User: Which surface of Barrier-to-autointegration factor 1 from Bdelloidea does this nanobody cover?

Target: MSSSTTQKFREFMAEPIGDKSIRDVPGIGDVLGTKLSEAGYERAYTLFGKYLLCDKDVEQFQDWIQTQCGANSHQAKSAAQAFADWAEAFI

Starting nanobody: QVKLEESGGGLVQAGRSLRLSCAASEHLSSFILMGWFRQAPGKERESVAVIAIEPGHASYADSVKGRFTISRDNAKKTLYLQMNSLKPEDTAVYYCAAIRRSPKNTMSWGQGTQVTVSS

Predicted complex (target, then binder):
Amino acid sequence: MSSSTTQKFREFMAEPIGDKSIRDVPGIGDVLGTKLSEAGYERAYTLFGKYLLCDKDVEQFQDWIQTQCGANSHQAKSAAQAFADWAEAFI
Amino acid sequence: QVKLEESGGGLVQAGRSLRLSCAASEHLSSFILMGWFRQAPGKERESVAVIAIEPGHASYADSVKGRFTISRDNAKKTLYLQMNSLKPEDTAVYYCAAIRRSPKNTMSWGQGTQVTVSS
């Protein structure tokens, strides 16, 4: 059975980012998604905007998301990788 | 195809202000994100400010926070960058960029406008 990260990553990459929920981002489940939503990041693309501002420094984005919502390093890397791969494939 | 046209660049003394405009060929609701990027001589292009079109959430590079403001006017189909307290380090070609909401959502770029800040 695919892990939720592997399945979620495939689903995230299958189409344009559109109006996807923050909870559709790999590494971001209900707990982290609630914290991000409370901070104004309801949609995946809002968080992607933050990723773009850290595009030269992947560690900066990872550190920021860990601080912002308590993501562990694996969750932070998953979100960063998904945005990086999505940007490569669709932009 | 999206067309983006920047304006408002120029030569300005340090400490002064400029306002950049970016006119889009279609309504801004067609985009998920718009932003300003810049490229200084000998450097890689970097993000300056990004706005999520709905609900208007703005984010800034640390180097410009408190000095620059990104905004938009939906009726005029225009994105703005208000640049206050300009520094020589802000000298660059500034590019407007947008990402469409639709499946053909390549990042579209303007041709750039030069901003030169003299000390």

Advisor: It covers a largely hydrophobic helical patch running from the target's Tyr45 to Leu53, flanked by Pro16, Asp19, Tyr41 and the C-terminal end. Numbering is sequential along each chain, without an antibody scheme. All structures and effects here come from a prediction model, with nothing measured in a lab.

User: What do I99Y and R101D do in CDR3?

Advisor: They are predicted to weaken binding. The binder's Ile99 grazes the target's Phe48, Leu52 and Ile91, while Arg101 forms a salt bridge with Asp19. The variant has no reliable pose, but aspartate facing Asp19 could turn attraction into repulsion.

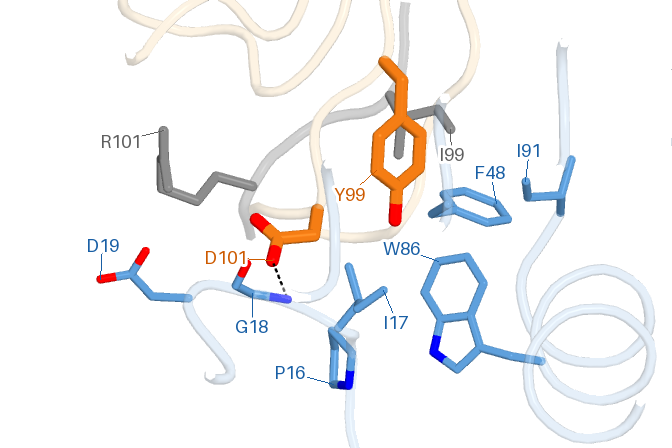
R101D and I99Y near the target's Asp19, Phe48 and Ile91, with old side chains gray, new ones orange and target residues blue. These views use one predicted model apiece and draw its polar contacts as dashes; a bond that most other predictions lack is treated as absent in the text.

User: How about I32F, A52R, E54D and H57M?

Advisor: This variant is far less likely to bind, by the model. The binder's Ile32, Ala52 and Glu54 all meet the target's Tyr45, and His57 rests against Tyr41 and Thr46. Larger side chains may crowd Tyr45, though the new arrangement is too uncertain to tell.

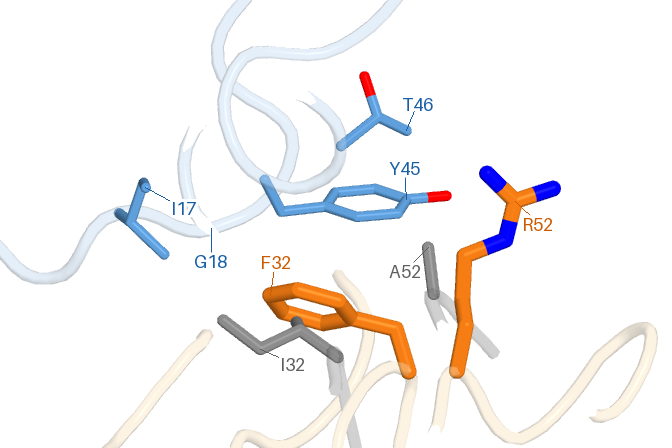
I32F and A52R beside the target's Tyr45 and Thr46.

User: And L33I, E54K, S59T and S102D?

Advisor: A weaker binder is expected. In the parent sequence, Leu33 covers the target's Tyr45, Phe48 and Gly49, Glu54's backbone hydrogen-bonds to Tyr45, Ser59 meets Leu53, and Ser102 has no stable partner. The model cannot place the variant confidently, so the cause stays open.

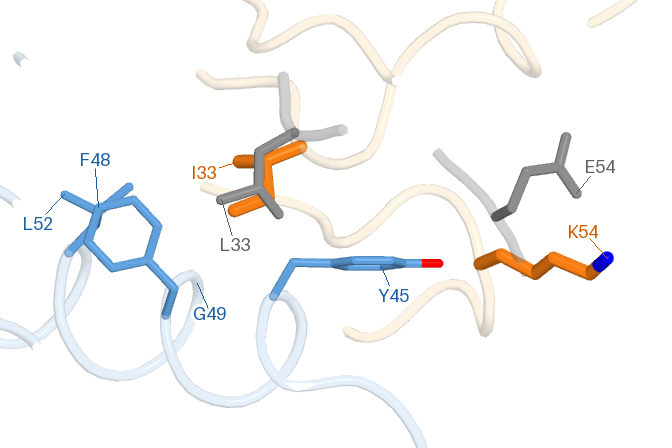
L33I and E54K with the target's Tyr45, Phe48 and Gly49.

User: What happens with H57Y and M107W?

Advisor: The pair is predicted to be deleterious. Bigger rings replace the binder's His57, next to the target's Tyr41 and Thr46, and Met107, next to Ile91. Either could be too bulky, but no dependable pose shows it.

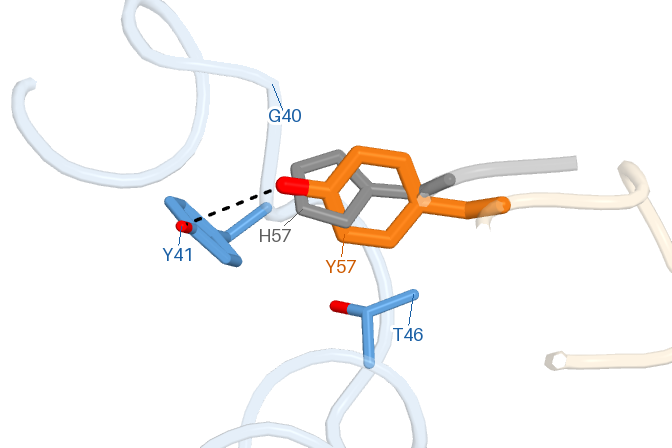
H57Y near the target's Tyr41 and Thr46.

User: What about R101K with M107L?

Advisor: These are predicted to be damaging, and the pose becomes uncertain. Lysine keeps the positive charge but may pair less well than arginine with the target's Asp19. Leucine might equally fit worse than methionine against Ile91.

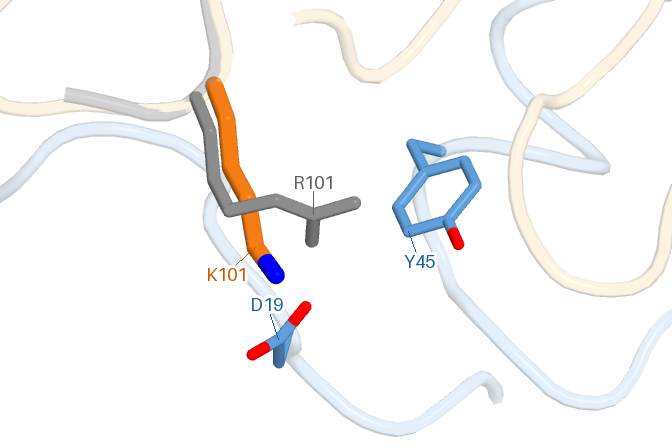
R101K with the target's Asp19 and Tyr45.

User: How do V50A, I99L, N105S and T106G fare?

Advisor: The model makes this variant less likely to bind and gives it no settled pose. The binder's Val50 contacts the target's Leu53, Asn105 contacts Pro16 and Trp86, and Thr106 brushes Phe90. Shrinking them plausibly loses packing, while the part played by Leu99 is unclear.

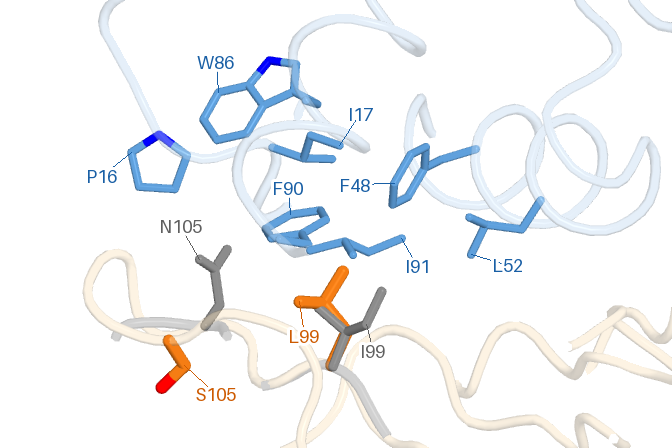
N105S and I99L near the target's Pro16, Phe48 and Trp86.

User: What is the effect of L33E and H57M?

Advisor: Binding is predicted to weaken sharply. Glutamate brings a charge to where the binder's Leu33 meets the target's Tyr45, Phe48 and Gly49, probably a costly place to bury one. Without a trustworthy pose, the loss of His57's contacts could also contribute.

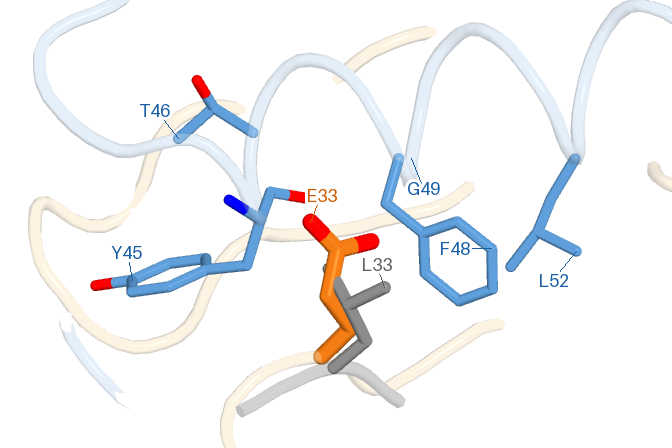
L33E among the target's Tyr45, Phe48 and Gly49.

User: And P55E with P103R?

Advisor: They are predicted to be beneficial, and this variant becomes the parent sequence. The binder's Pro55 has no lasting contact, whereas Glu55 lies against the target's Tyr45 and hydrogen-bonds to it, as Glu54 gives up its backbone bond there. Arg103 only skims Pro16, like the proline before it. Glu55 thus looks the likelier contributor, though it is not tested alone.

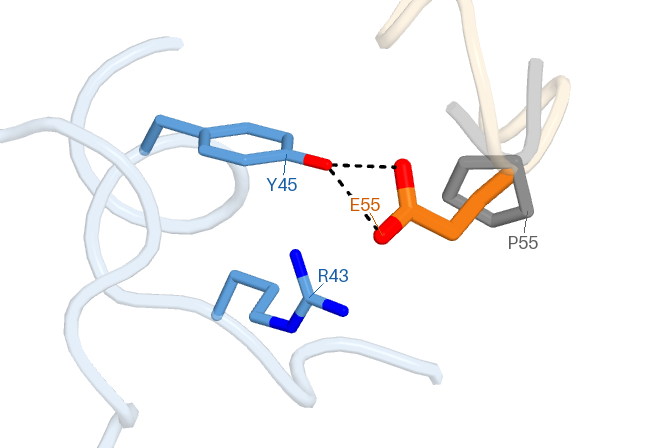
P55E beside the target's Arg43 and Tyr45.

User: What follows from S59K, I99P, S102R and N105R?

Advisor: A much weaker binder is expected, with no convincing pose. The binder's Ser59, Ile99 and Asn105 contact the target's Leu53, Phe48 and Trp86 respectively, and Ser102 grazes Pro16. Added positive charges may suit these nonpolar neighbours poorly, and proline could distort CDR3.

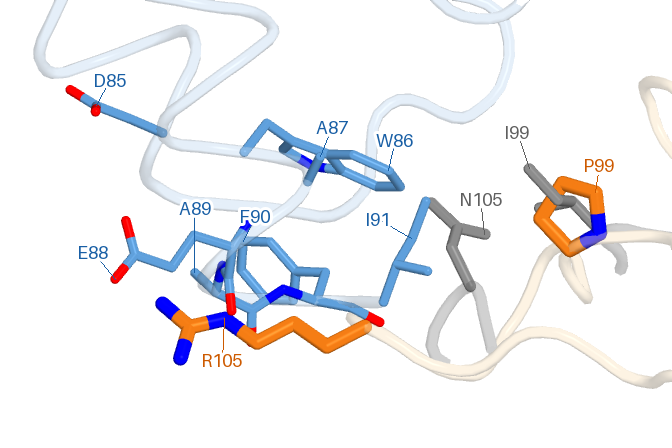
N105R and I99P, laid onto the parent sequence's pose, near the target's Trp86, Phe90 and Ile91.

User: What about L33I, R103S, N105H and T106P?

Advisor: The set is predicted to be damaging. The binder's residue 33 trades the target's Gly49 for Phe48, and Ser103 still skims Pro16. Pro106 settles against Phe90, but His105 loses Trp86 and only brushes Phe90. These mixed changes do not identify a cause.

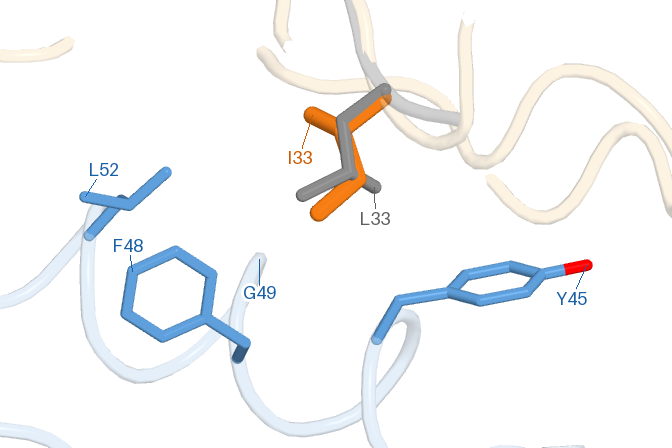
L33I with the target's Tyr45, Phe48 and Gly49.

User: What does H57L do alone?

Advisor: It is predicted to strengthen binding and joins the parent sequence. Leucine touches the same target residues as histidine, Tyr41 and Thr46, so a compact nonpolar side chain probably fits them better. Nearby, the binder's Glu54 gains a salt bridge with Arg43, and Glu55 reaches Thr46.

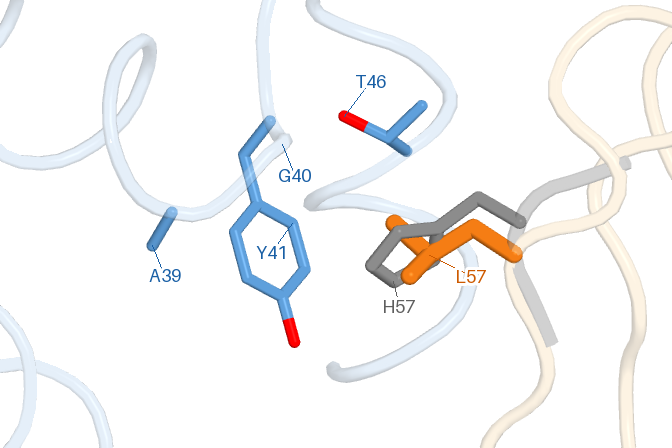
H57L beside the target's Tyr41 and Thr46.

User: How about L33I, A52V, S102Y and T106N?

Advisor: By the model, binding becomes far less likely. The binder's Ile33 shifts from the target's Tyr45 and Gly49 toward Leu52, keeping Phe48, while Val52 adds Thr46 and Asn106 still grazes Phe90. Tyr102 hydrogen-bonds to Asp19, but Arg101 stops nestling against that residue. The new contacts may fail to repay those lost.

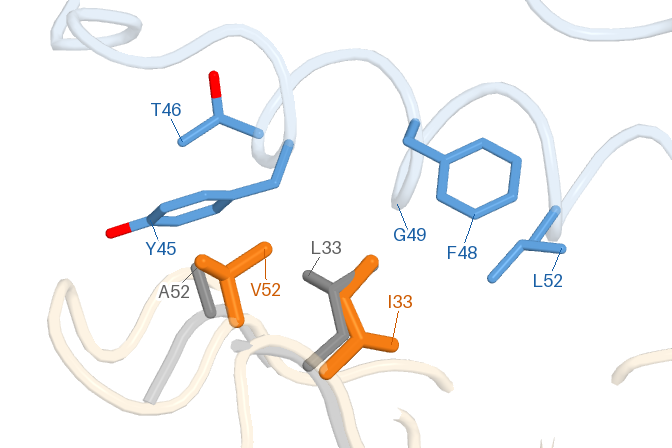
L33I and A52V near the target's Tyr45, Phe48 and Leu52.

User: And S59L, R100Y, S102D and T106S?

Advisor: Together they are predicted to be advantageous, and all enter the parent sequence. The binder's Leu59 keeps serine's contacts with the target's Lys50 and Leu53 and adds Tyr41 and Gly49, apparently filling out the patch. Ser106 and Arg101 gain backbone hydrogen bonds with Phe90 and Gly18 respectively. Asp102 touches only lightly, and Tyr100 has no steady partner. No edit can be credited alone.

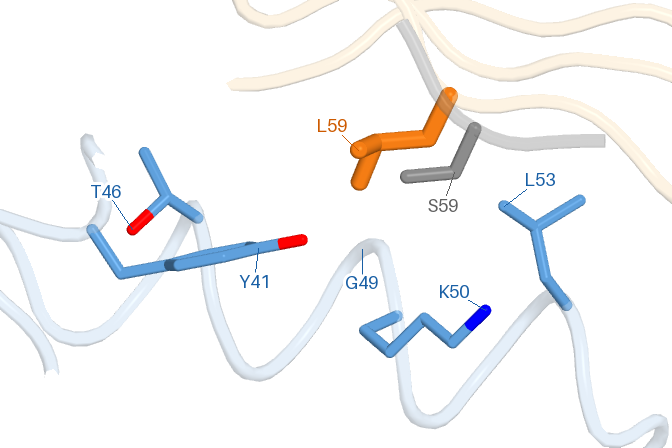
S59L among the target's Tyr41, Gly49, Lys50 and Leu53.

User: What comes of L57N and D102G?

Advisor: The variant is expected to be a weaker binder. Its Asn57 hydrogen-bonds to the backbone of the target's Gly40 but gives up leucine's contacts with Tyr41 and Thr46. That suggests packing matters more here, although Gly102 also loses a light touch on Gly18.

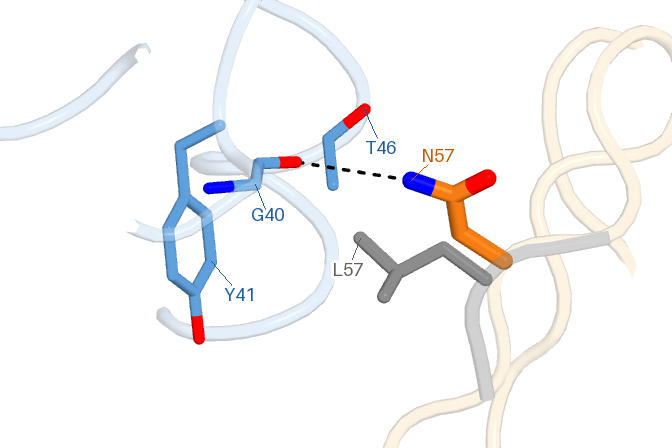
L57N near the target's Gly40, Tyr41 and Thr46.

User: What about E55D, I99M, R101T and D102S?

Advisor: They are predicted to be strongly deleterious. The binder's Asp55 keeps the bond to the target's Tyr45, and Met99 adds Trp86 to Phe48. Thr101, however, loses the Asp19 salt bridge and the Gly18 backbone bond, which is the likeliest explanation. Ser102 also slips away from Gly18.

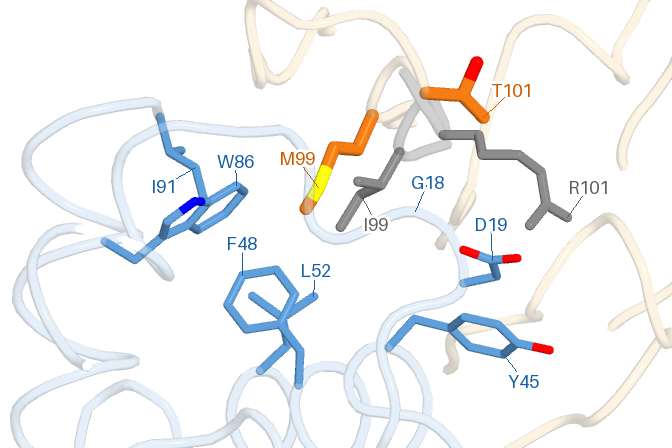
R101T and I99M near the target's Gly18, Asp19, Phe48 and Trp86.

User: And R101I by itself?

Advisor: It is predicted to weaken binding. Isoleucine still touches the target's Gly18, but the backbone bond and the Asp19 salt bridge disappear. Those interactions seem to outweigh arginine's unfavorable closeness to the target's Arg43.

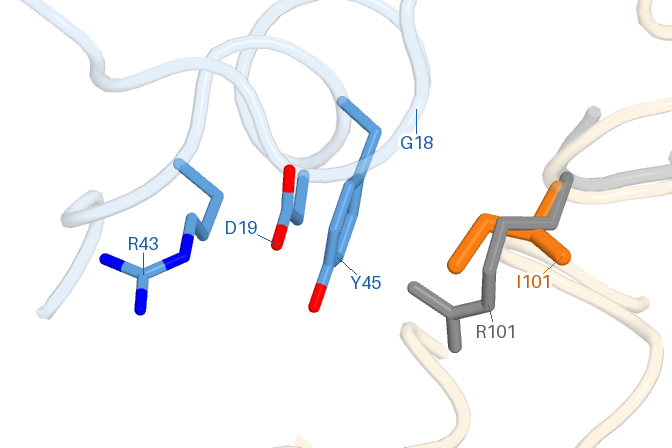
R101I with the target's Gly18, Asp19 and Arg43.

User: Which design comes out best, and what does this target want?

Advisor: The best carries P55E, H57L, S59L, R100Y, S102D, P103R and T106S. It has a confidently modelled interface and is far more likely to bind than the start, by the model.

Best design: QVKLEESGGGLVQAGRSLRLSCAASEHLSSFILMGWFRQAPGKERESVAVIAIEEGLALYADSVKGRFTISRDNAKKTLYLQMNSLKPEDTAVYYCAAIYRDRKNSMSWGQGTQVTVSS

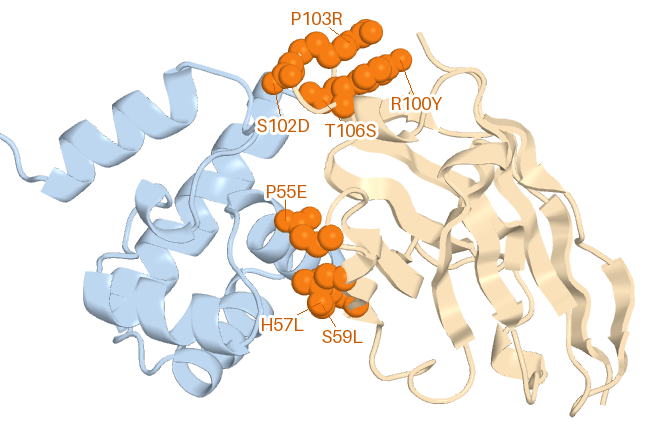
The whole final complex, with the target pale blue, the binder pale orange and side chains that differ from the start as orange spheres.

The predictions favor nonpolar cover over the target's helical patch: the binder's Leu57 against Tyr41 and Thr46, Leu59 reaching Leu53, and Leu33 over Tyr45, Phe48 and Gly49. Around it, they favor Glu55 hydrogen-bonding to Tyr45, Arg101 pairing with Asp19, and CDR3 backbone bonds to Phe90. Only Leu57 and Arg101 are supported by single edits.

They disfavor replacing Arg101 or Leu33, enlarging Ala52, and putting a small polar residue at 57, though most of that evidence comes from combined edits.